User: A tryptophan in a loop of the target, the rRNA maturation RNase YbeY from an uncultured Desulfovibrio, sits between the chains of an antibody Fv.

The target sequence is MPQLRITRETTRLWRLPLDRRELARTLDIFCRVIAAQGRPLPESLTLRLADDGLSADADARVMGCPGPTNILTFPGDAGLPGELLLSLDTWERECRLYHQPPLRHLLRLLAHGMAHMAGLDHGSEMEALERACLRALPLSRESAPRAAG

The starting Fv is VH: DVQLQESGPSLVKPSQTLSLTCSVTGDSISLDGWSWIRKFPGNRLEYMGYVTEKGKTGYNPSLKSRISITRDTSKNQYYLDLNSVTTEDTATYYCANVEGSYWGQGTLVTVSA VL: DIVLTQSPATLSVTPGNSVSLSCRASQSVSWYLHWYQQKSHESPRLLIKYASIRMSGIPSRFSGSGSGTDFTLSINSVETEDFGMYFCQQSQSNPATFGGGTKLEIK

Predicted structure:
Amino acid sequence: MPQLRITRETTRLWRLPLDRRELARTLDIFCRVIAAQGRPLPESLTLRLADDGLSADADARVMGCPGPTNILTFPGDAGLPGELLLSLDTWERECRLYHQPPLRHLLRLLAHGMAHMAGLDHGSEMEALERACLRALPLSRESAPRAAG
Amino acid sequence: DVQLQESGPSLVKPSQTLSLTCSVTGDSISLDGWSWIRKFPGNRLEYMGYVTEKGKTGYNPSLKSRISITRDTSKNQYYLDLNSVTTEDTATYYCANVEGSYWGQGTLVTVSA
Amino acid sequence: DIVLTQSPATLSVTPGNSVSLSCRASQSVSWYLHWYQQKSHESPRLLIKYASIRMSGIPSRFSGSGSGTDFTLSINSVETEDFGMYFCQQSQSNPATFGGGTKLEIK
């Protein structure tokens, strides 16, 4: 299992519907699903929580990852740490713009980033891994659907 | 397993500085943001301010020139200093993480001559 | 500052009945609205975050709804342990602010 680290690189402390410890547990579950399928994982993994300014500096188009621009995946290589960079501003904007429940959208982005971390590209294999990761999570804790969702 | 404990004086005289400590166990304070909240007589809650894991602070404007929140990562503690107190600062003071999932037990501070 | 107005100020209920507590914001807080319970001599306890997400360990009889300016905390089949103060809190804008509270008391 990778050594997990979560860093908050923004002054917006409580934007996400999961705290640092909940995020770490979520990523640990996803890592266990990936490992159970025999897929590669880095020795260490960092989730970086940032605003749009920091995410823009990391330009996902240059890295060749066509997935959501709200999360960037740097898979790491040969002893290098893996990194996920989540833009809190973009996540929030997408929740509002596309009427997505905040927690569901967050979990979907994390699962998507982890599928890239495991070496997958878009397609049925990635979708299957994403679903497996999400199914492994505890039952939803949302008490009622949001009006926007 | 994260636990917070407020400590400090229970009685402070008007015009003095109220100084409180929050001791945190079960987690490193350098990894999260931490806040101070107070509850006045009559059950009104006020969010006083916070310090981030990067050491940046955000203060309630109503307290702006009187409040300071600092931390000592080597002791795993963070602090509240509130200057020039009056009897209107009498309240129960709580430390909490900024997400509100972990709270100290609260400490009553009375400001009285 | 964003003002949160809670109503009613006091709600008397017989255990087993259901209740709804209202929180209205002076301007939109989107989904950044949280509900706390505080019983006598205890610290606040976060029940619902982000309008509708129940915290781990909170009974399913608690639920939250709303967005923007109008929010509701619902308690189905109130139990005797539920009596106490309930506060809403917004985190959309600095400073974060709390509502004035609703006291839930036994009839």
């Amino acid at each position: 299992m990778p050594q997990l680290r979560i860093t908050r690189e923004t002054t917006r402390l409580w934007r996400l519907p999961l705290d640092r410890r909940e995020l770490a547990r979520t990523l640990d579950i996803f890592c266990r699903v990936i490992a159970a399928q025999g897929r590669p994982l880095p020795e260490s993994l960092t989730l970086r929580l940032a605003d749009d300014g920091l995410s823009a500096d990391a330009d996902a188009r240059v890295m060749g990852c066509p997935g959501p621009t709200n999360i960037l995946t740097f898979p790491g290589d040969a002893g290098l740490p893996g990194e996920l960079l989540l833009s809190l501003d973009t996540w929030e904007r997408e929740c509002r713009l596309y009427h997505q429940p905040p927690l569901r959208h967050l979990l979907r982005l994390l699962a998507h980033g982890m599928a890239h971390m495991a070496g997958l590209d878009h397609g049925s294999e990635m979708e299957a891994l994403e679903r497996a990761c999400l199914r492994a999570l505890p039952l939803s804790r949302e008490s009622a659907p949001r009006a926007a969702g | 397993d994260v636990q917070l404990q407020e400590s400090g004086p229970s009685l402070v005289k008007p015009s003095q500085t109220l100084s409180l400590t929050c001791s945190v166990t079960g987690d490193s304070i350098s990894l999260d943001g931490w806040s101070w909240i107070r509850k006045f007589p009559g059950n009104r809650l006020e969010y006083m301010g916070y310090v981030t894991e990067k050491g940046k602070t955000g203060y309630n404007p109503s307290l702006k020139s009187r409040i300071s929140i600092t931390r000592d990562t080597s002791k795993n503690q963070y602090y509240l200093d509130l200057n020039s107190v009056t009897t209107e600062d009498t309240a129960t003071y709580y430390c909490a993480n900024v997400e509100g999932s972990y709270w100290g037990q609260g400490t009553l501070v009375t400001v009285s001559a | 500052d964003i003002v949160l107005t809670q109503s009613p100020a006091t709600l008397s209920v017989t255990p087993g009945n259901s209740v709804s507590l209202s929180c209205r914001a002076s301007q939109s807080v989107s989904w950044y609205l949280h509900w706390y319970q505080q019983k006598s001599h205890e610290s606040p306890r976060l029940l619902i975050k982000y309008a509708s997400i129940r915290m781990s360990g909170i009974p399913s009889r608690f639920s939250g709804s709303g967005s923007g300016t109008d929010f509701t905390l619902s308690i189905n089949s109130v139990e005797t342990e539920d009596f106490g103060m309930y506060f809403c809190q917004q985190s959309q804008s600095n400073p974060a602010t709390f509502g004035g509270g609703t006291k839930l008391e036994i009839k």

How do they meet?

Reply: All structures and binding effects here are predictions, not measurements. H: and L: mark the heavy and light chains, each numbered sequentially, and unprefixed residues are the target's. Both chains touch that tryptophan, Trp14, while heavy-chain carboxylates pair with Arg8, Arg20 and Arg21. The starting Fv is the initial running best.

User: Does H:Asp32Trp + H:Tyr50Ile weaken the interaction?

Reply: Yes, the predicted interaction weakens greatly. H:Asp32 in CDR-H1 forms salt bridges with Arg8 and Arg20, and H:Tyr50 in CDR-H2 rests against Leu13 and Trp14. The candidate has no reliable placement, perhaps from losing both charge and aromatic surface.

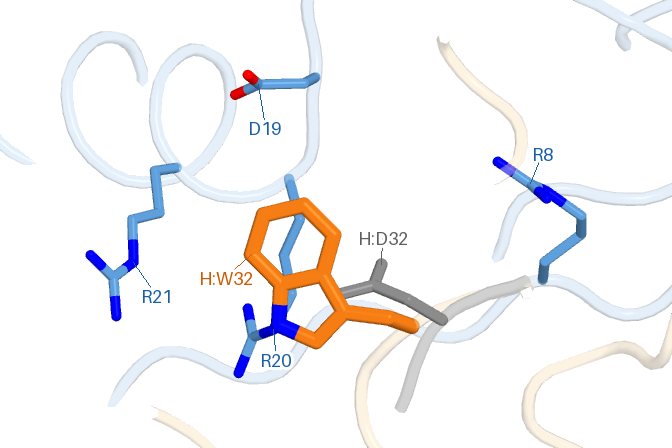
H:Asp32Trp near Arg8 and Arg20, with the old side chain gray, the new one orange and target residues blue. Throughout, dashed lines are the polar contacts of just the one model drawn; the text goes by what most predictions agree on, which may be fewer bonds.

User: What is expected of H:Gly33Asp + L:Ser30Gln + L:Tyr50Leu?

Reply: Binding is likely comparable, so the running best stays. H:Asp33 gains a salt bridge to Arg8, and L:Gln30 in CDR-L1 hydrogen-bonds to Glu92. But leucine in CDR-L2 lacks the hydroxyl of L:Tyr50 and loses its backbone hydrogen bonds to Trp14, Arg15 and Leu16. Heavy-chain contacts with Trp14 and Arg20 also lapse, so gains and losses may cancel.

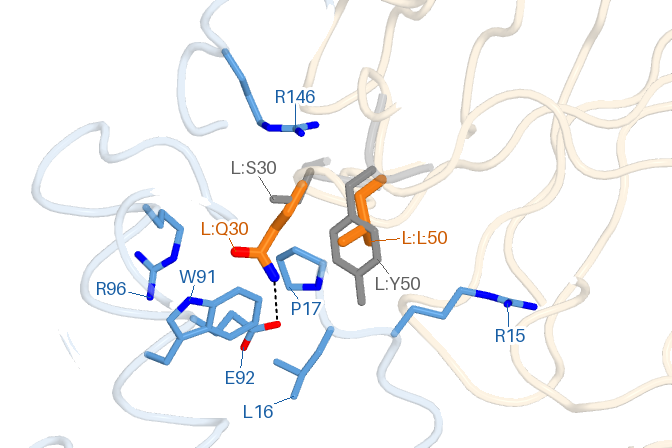
L:Tyr50Leu and L:Ser30Gln with Arg15, Leu16, Pro17 and Glu92.

User: If we make H:Asp32Tyr + L:Ala51Thr, do we lose affinity?

Reply: Yes, predicted affinity falls steeply, and no dependable complex emerges. L:Ala51 in CDR-L2 has no lasting target contact, so suspicion falls on losing the arginine-paired carboxylate of H:Asp32.

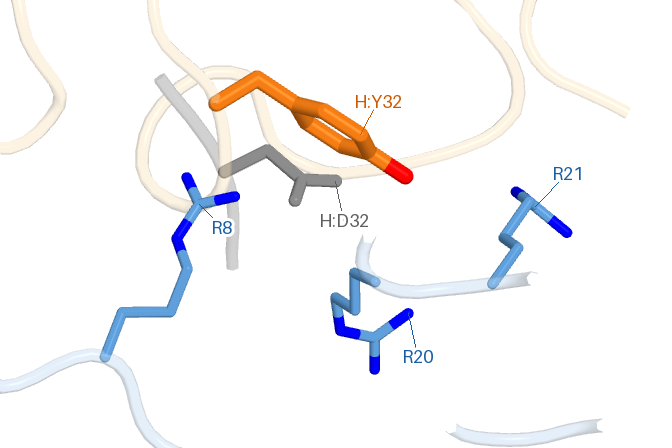
H:Asp32Tyr beside Arg8, Arg20 and Arg21.

User: Does H:Leu31Tyr + H:Asp32Gln + L:Ser52Tyr weaken binding?

Reply: Yes, severely in the prediction, which leaves the pose uncertain. H:Leu31 lies against Arg20, and L:Ser52 in CDR-L2 grazes Ala144. Tyrosines might crowd either spot, and neutral glutamine cannot replace the aspartate's salt bridges.

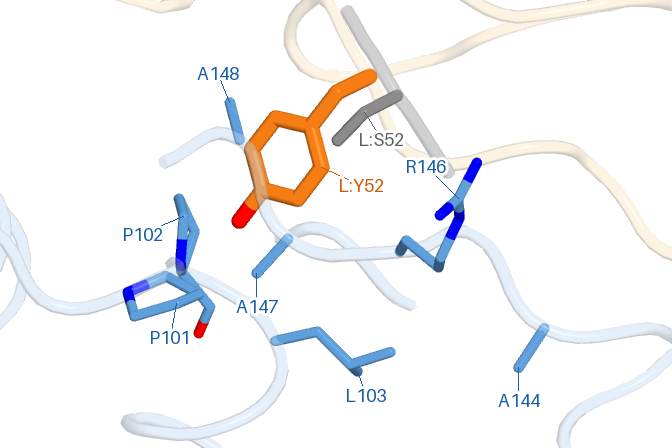
L:Ser52Tyr near Pro102, Leu103 and Ala144.

User: How should H:Gly33Ser + H:Lys54Arg + L:Ser91Arg compare?

Reply: Binding is likely far poorer, with no trustworthy pose. H:Gly33 brushes Leu13, H:Lys54 in CDR-H2 touches Glu9, and L:Ser91 in CDR-L3 meets Trp14. A long, charged arginine may fit badly beside Trp14, though that swap is not isolated.

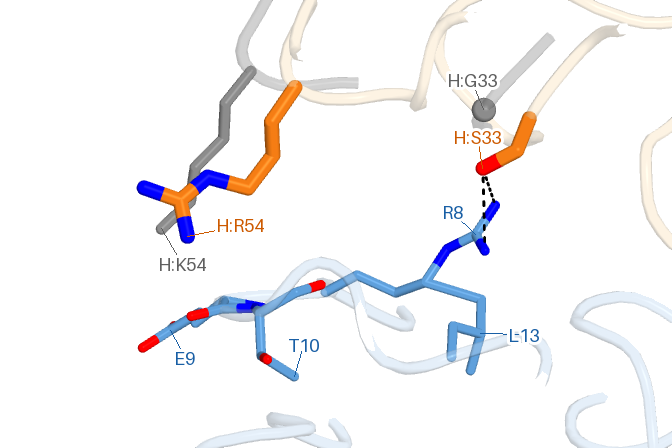
H:Lys54Arg and H:Gly33Ser near Arg8, Glu9 and Leu13.

User: Do we lose affinity with H:Val98Thr + H:Ser101Asp + L:Ser52Ala?

Reply: Yes, the computed loss is large and the placement unresolved. In CDR-H3, H:Val98 contacts Leu13 and Trp14, while H:Ser101 hydrogen-bonds to Asp19. An aspartate there could repel Asp19. L:Ser52 has little contact to lose.

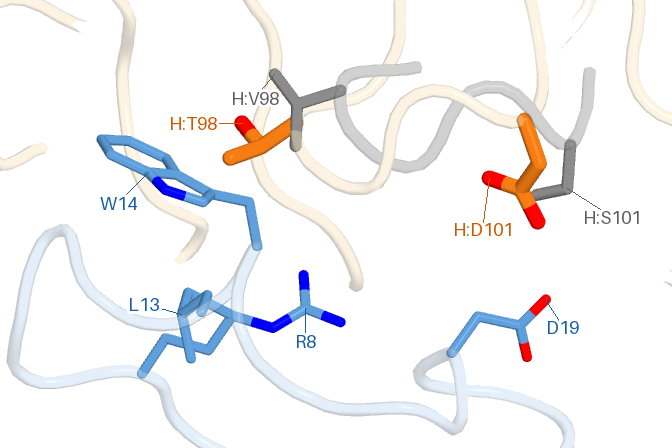
H:Val98Thr and H:Ser101Asp with Leu13, Trp14 and Asp19.

User: Does H:Asp32Trp + L:Lys49Val + L:Ser91Val weaken the interaction?

Reply: Yes, it is predicted to weaken sharply, without a credible pose. Besides removing the H:Asp32 charge and altering a neighbor of Trp14, this replaces framework L:Lys49. Valine can reproduce neither its salt bridge to Glu22 nor its hydrogen bond to the Pro17 backbone.

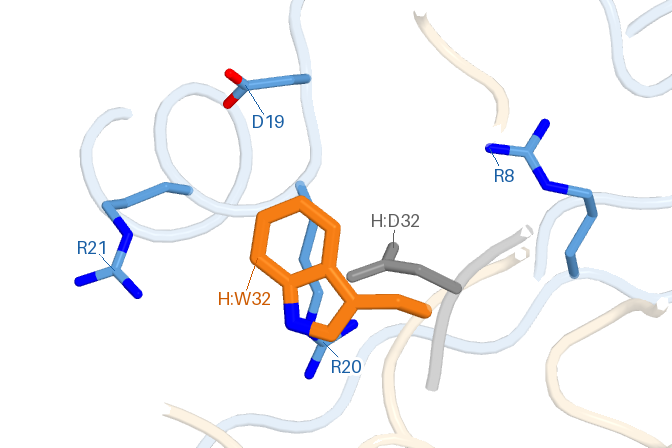
H:Asp32Trp with Arg8, Asp19, Arg20 and Arg21.

User: What is the outlook for H:Leu31Ile + H:Lys54Ser + H:Ser101Asn?

Reply: Binding is likely much impaired. The original residues meet Arg20, Glu9 and Asp19 respectively. These swaps look mild, and without a reliable structure the contacts do not explain the drop.

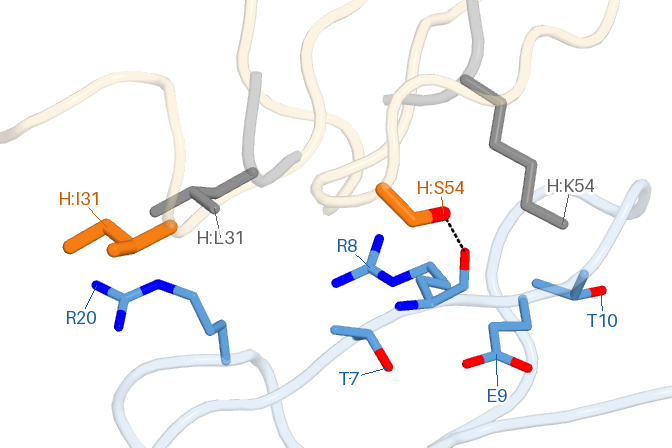
H:Leu31Ile and H:Lys54Ser near Glu9 and Arg20.

User: If we make L:Ser91Thr, does affinity fall?

Reply: No, predicted affinity rises, and this becomes the running best. Both side chains touch Trp14. Threonine keeps the hydroxyl and adds a methyl group, which plausibly fits the indole ring more snugly.

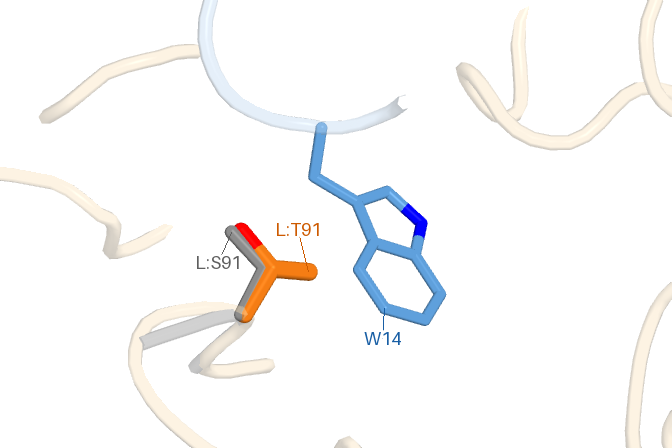
L:Ser91Thr beside Trp14.

User: Does H:Val98Thr weaken binding?

Reply: No, modelled binding is essentially unaffected, and the swap is not kept. Threonine, shaped much like valine, retains the Leu13 contact and a backbone hydrogen bond to Trp14. This suggests it was not the main problem in the earlier combination.

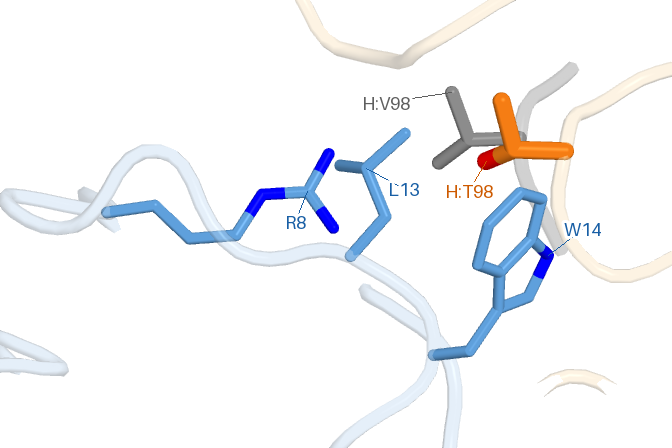
H:Val98Thr beside Leu13 and Trp14.

User: What is expected of H:Leu31Gly + H:Val98Tyr + H:Ser101Lys?

Reply: Binding is likely far weaker. H:Lys101 turns the Asp19 hydrogen bond into a salt bridge, but H:Gly31 has no side chain to lay against Arg20, and H:Tyr98 touches Trp14 without the backbone hydrogen bond. The pose shifts, perhaps from the tyrosine's bulk. H:Tyr47 and H:Tyr50 leave Trp14, and H:Asp32 loses its bridge to Arg20.

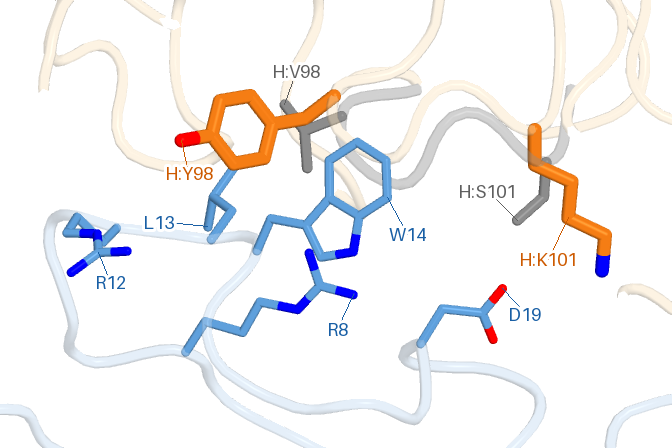
H:Val98Tyr and H:Ser101Lys with Leu13, Trp14 and Asp19.

User: Does H:Gly26Ser + H:Asp32Pro cost affinity?

Reply: Yes, predicted affinity falls, and the Fv binds in a different pose. The backbone hydrogen bond from H:Gly26 to Arg21 disappears, and H:Pro32 sits against Arg5 and Pro81 instead of bridging Arg8 and Arg20. Either swap could also reshape CDR-H1.

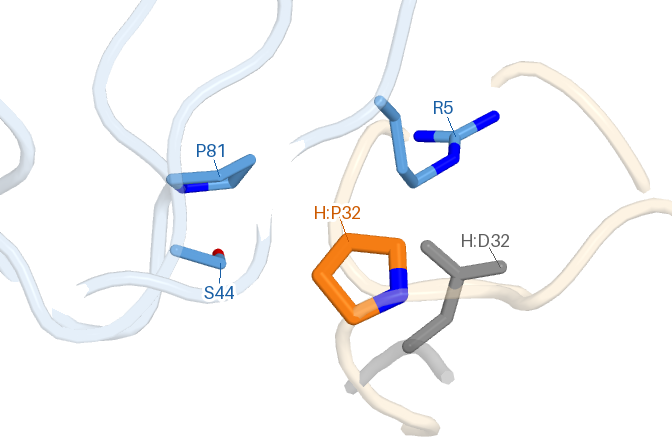
H:Asp32Pro near Arg5, Ser44 and Pro81, with the old binder laid onto the new pose.

User: Does H:Asp27Gly + H:Tyr50Asn + H:Thr52Ile weaken the interaction?

Reply: Yes, greatly according to the prediction, which finds no convincing arrangement. Glycine forfeits the H:Asp27 salt bridges to Arg20 and Arg21, asparagine removes a ring from Leu13 and Trp14, and isoleucine enlarges another neighbor of Leu13. Any of these could contribute.

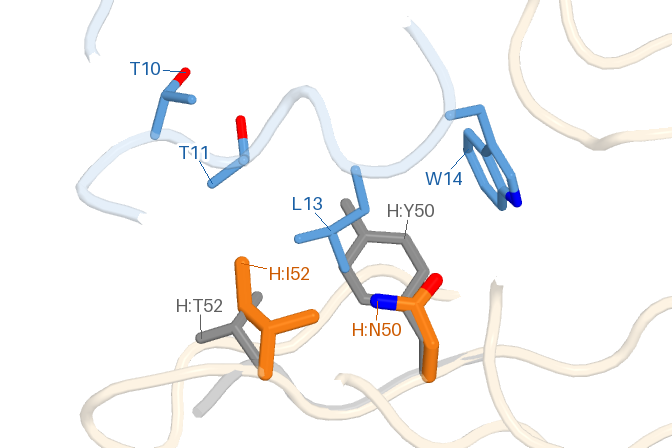
H:Thr52Ile and H:Tyr50Asn near Leu13 and Trp14, with the variant laid onto the earlier design's pose.

User: How should L:Gln92Glu + L:Asn94Asp compare?

Reply: Binding is likely improved, making this the running best. Neither original CDR-L3 residue holds a lasting contact. L:Glu92 gains a salt bridge to Arg96 and a backbone hydrogen bond to Arg15, while L:Asp94 just brushes Trp14. The gains seem to outweigh a like charge nearby, the target's own Glu92, and the loss of Trp14's contact with H:Tyr47 and hydrogen bond with H:Val98.

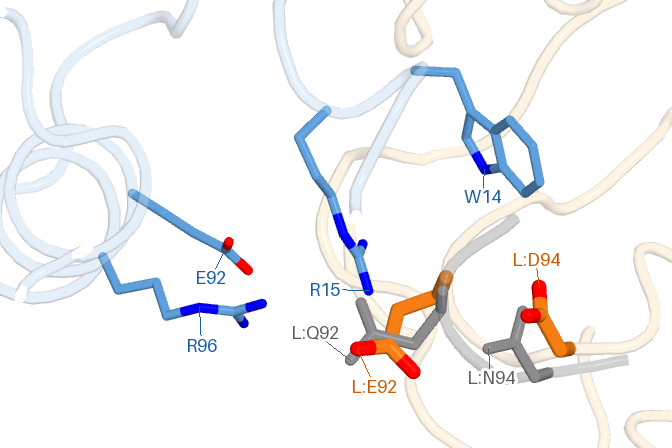
L:Gln92Glu and L:Asn94Asp with Trp14, Arg15, Glu92 and Arg96.

User: If we make H:Glu53His + H:Ser101Lys + L:Ala96Pro, do we lose affinity?

Reply: No, we are predicted to gain it, and the swaps are kept. In CDR-H2, H:His53 trades the Arg8 salt bridge for a hydrogen bond to its backbone and contact with Thr11. H:Lys101 pairs with Asp19, and L:Pro96 reaches Trp14, which alanine no longer steadily touches. H:Tyr47 returns to Trp14, though some contacts with Arg20 and Arg21 fade. No single swap can take the credit.

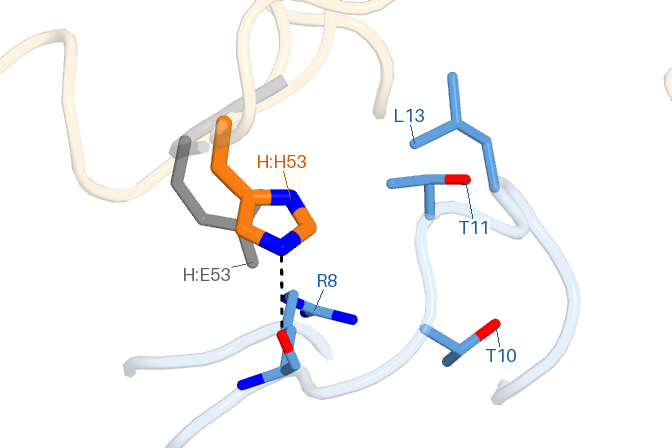
H:Glu53His with Arg8, Thr10, Thr11 and Leu13.

User: Which design is best overall?

Reply: That last candidate, predicted to bind far better than the start, with a confidently modelled interface. It carries H:Glu53His + H:Ser101Lys + L:Ser91Thr + L:Gln92Glu + L:Asn94Asp + L:Ala96Pro.

Its sequence is VH: DVQLQESGPSLVKPSQTLSLTCSVTGDSISLDGWSWIRKFPGNRLEYMGYVTHKGKTGYNPSLKSRISITRDTSKNQYYLDLNSVTTEDTATYYCANVEGKYWGQGTLVTVSA VL: DIVLTQSPATLSVTPGNSVSLSCRASQSVSWYLHWYQQKSHESPRLLIKYASIRMSGIPSRFSGSGSGTDFTLSINSVETEDFGMYFCQQTESDPPTFGGGTKLEIK

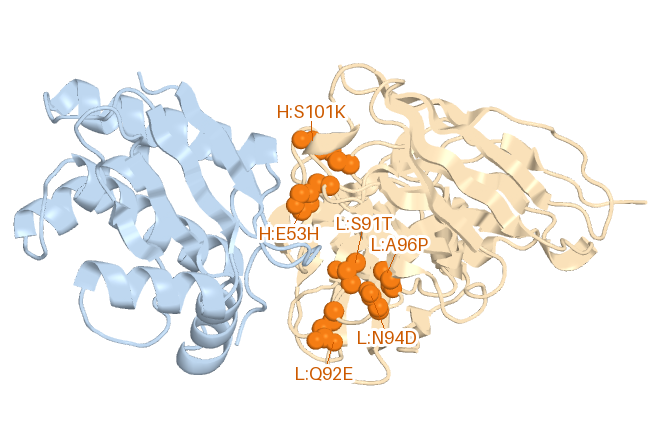
The whole final complex, with the target pale blue, the binder pale orange and side chains that differ from the start as orange spheres.

User: What does this target want from a binder?

Reply: The predictions favor surrounding Trp14 with aromatic rings (H:Tyr47, H:Tyr50, L:Tyr32, L:Tyr50) and compact side chains (valine or threonine at H:98, L:Thr91, L:Pro96). Only L:Ser91Thr shows a gain on its own.

Around that center, they favor H:Asp27 and H:Asp32 facing the Arg20 and Arg21 patch, with H:Leu31 alongside, and L:Lys49 and H:Lys101 opposite Glu22 and Asp19. The best design also sets H:His53 by Arg8 and Thr11, L:Glu92 by Arg15, and L:Trp31 against the helix bearing Arg96.

They argue against removing the CDR-H1 carboxylates, replacing H:Tyr50, crowding Trp14 or placing an acid opposite Asp19, although each warning rests on combined swaps. A new salt bridge does not guarantee better predicted binding when contacts around Trp14 are lost.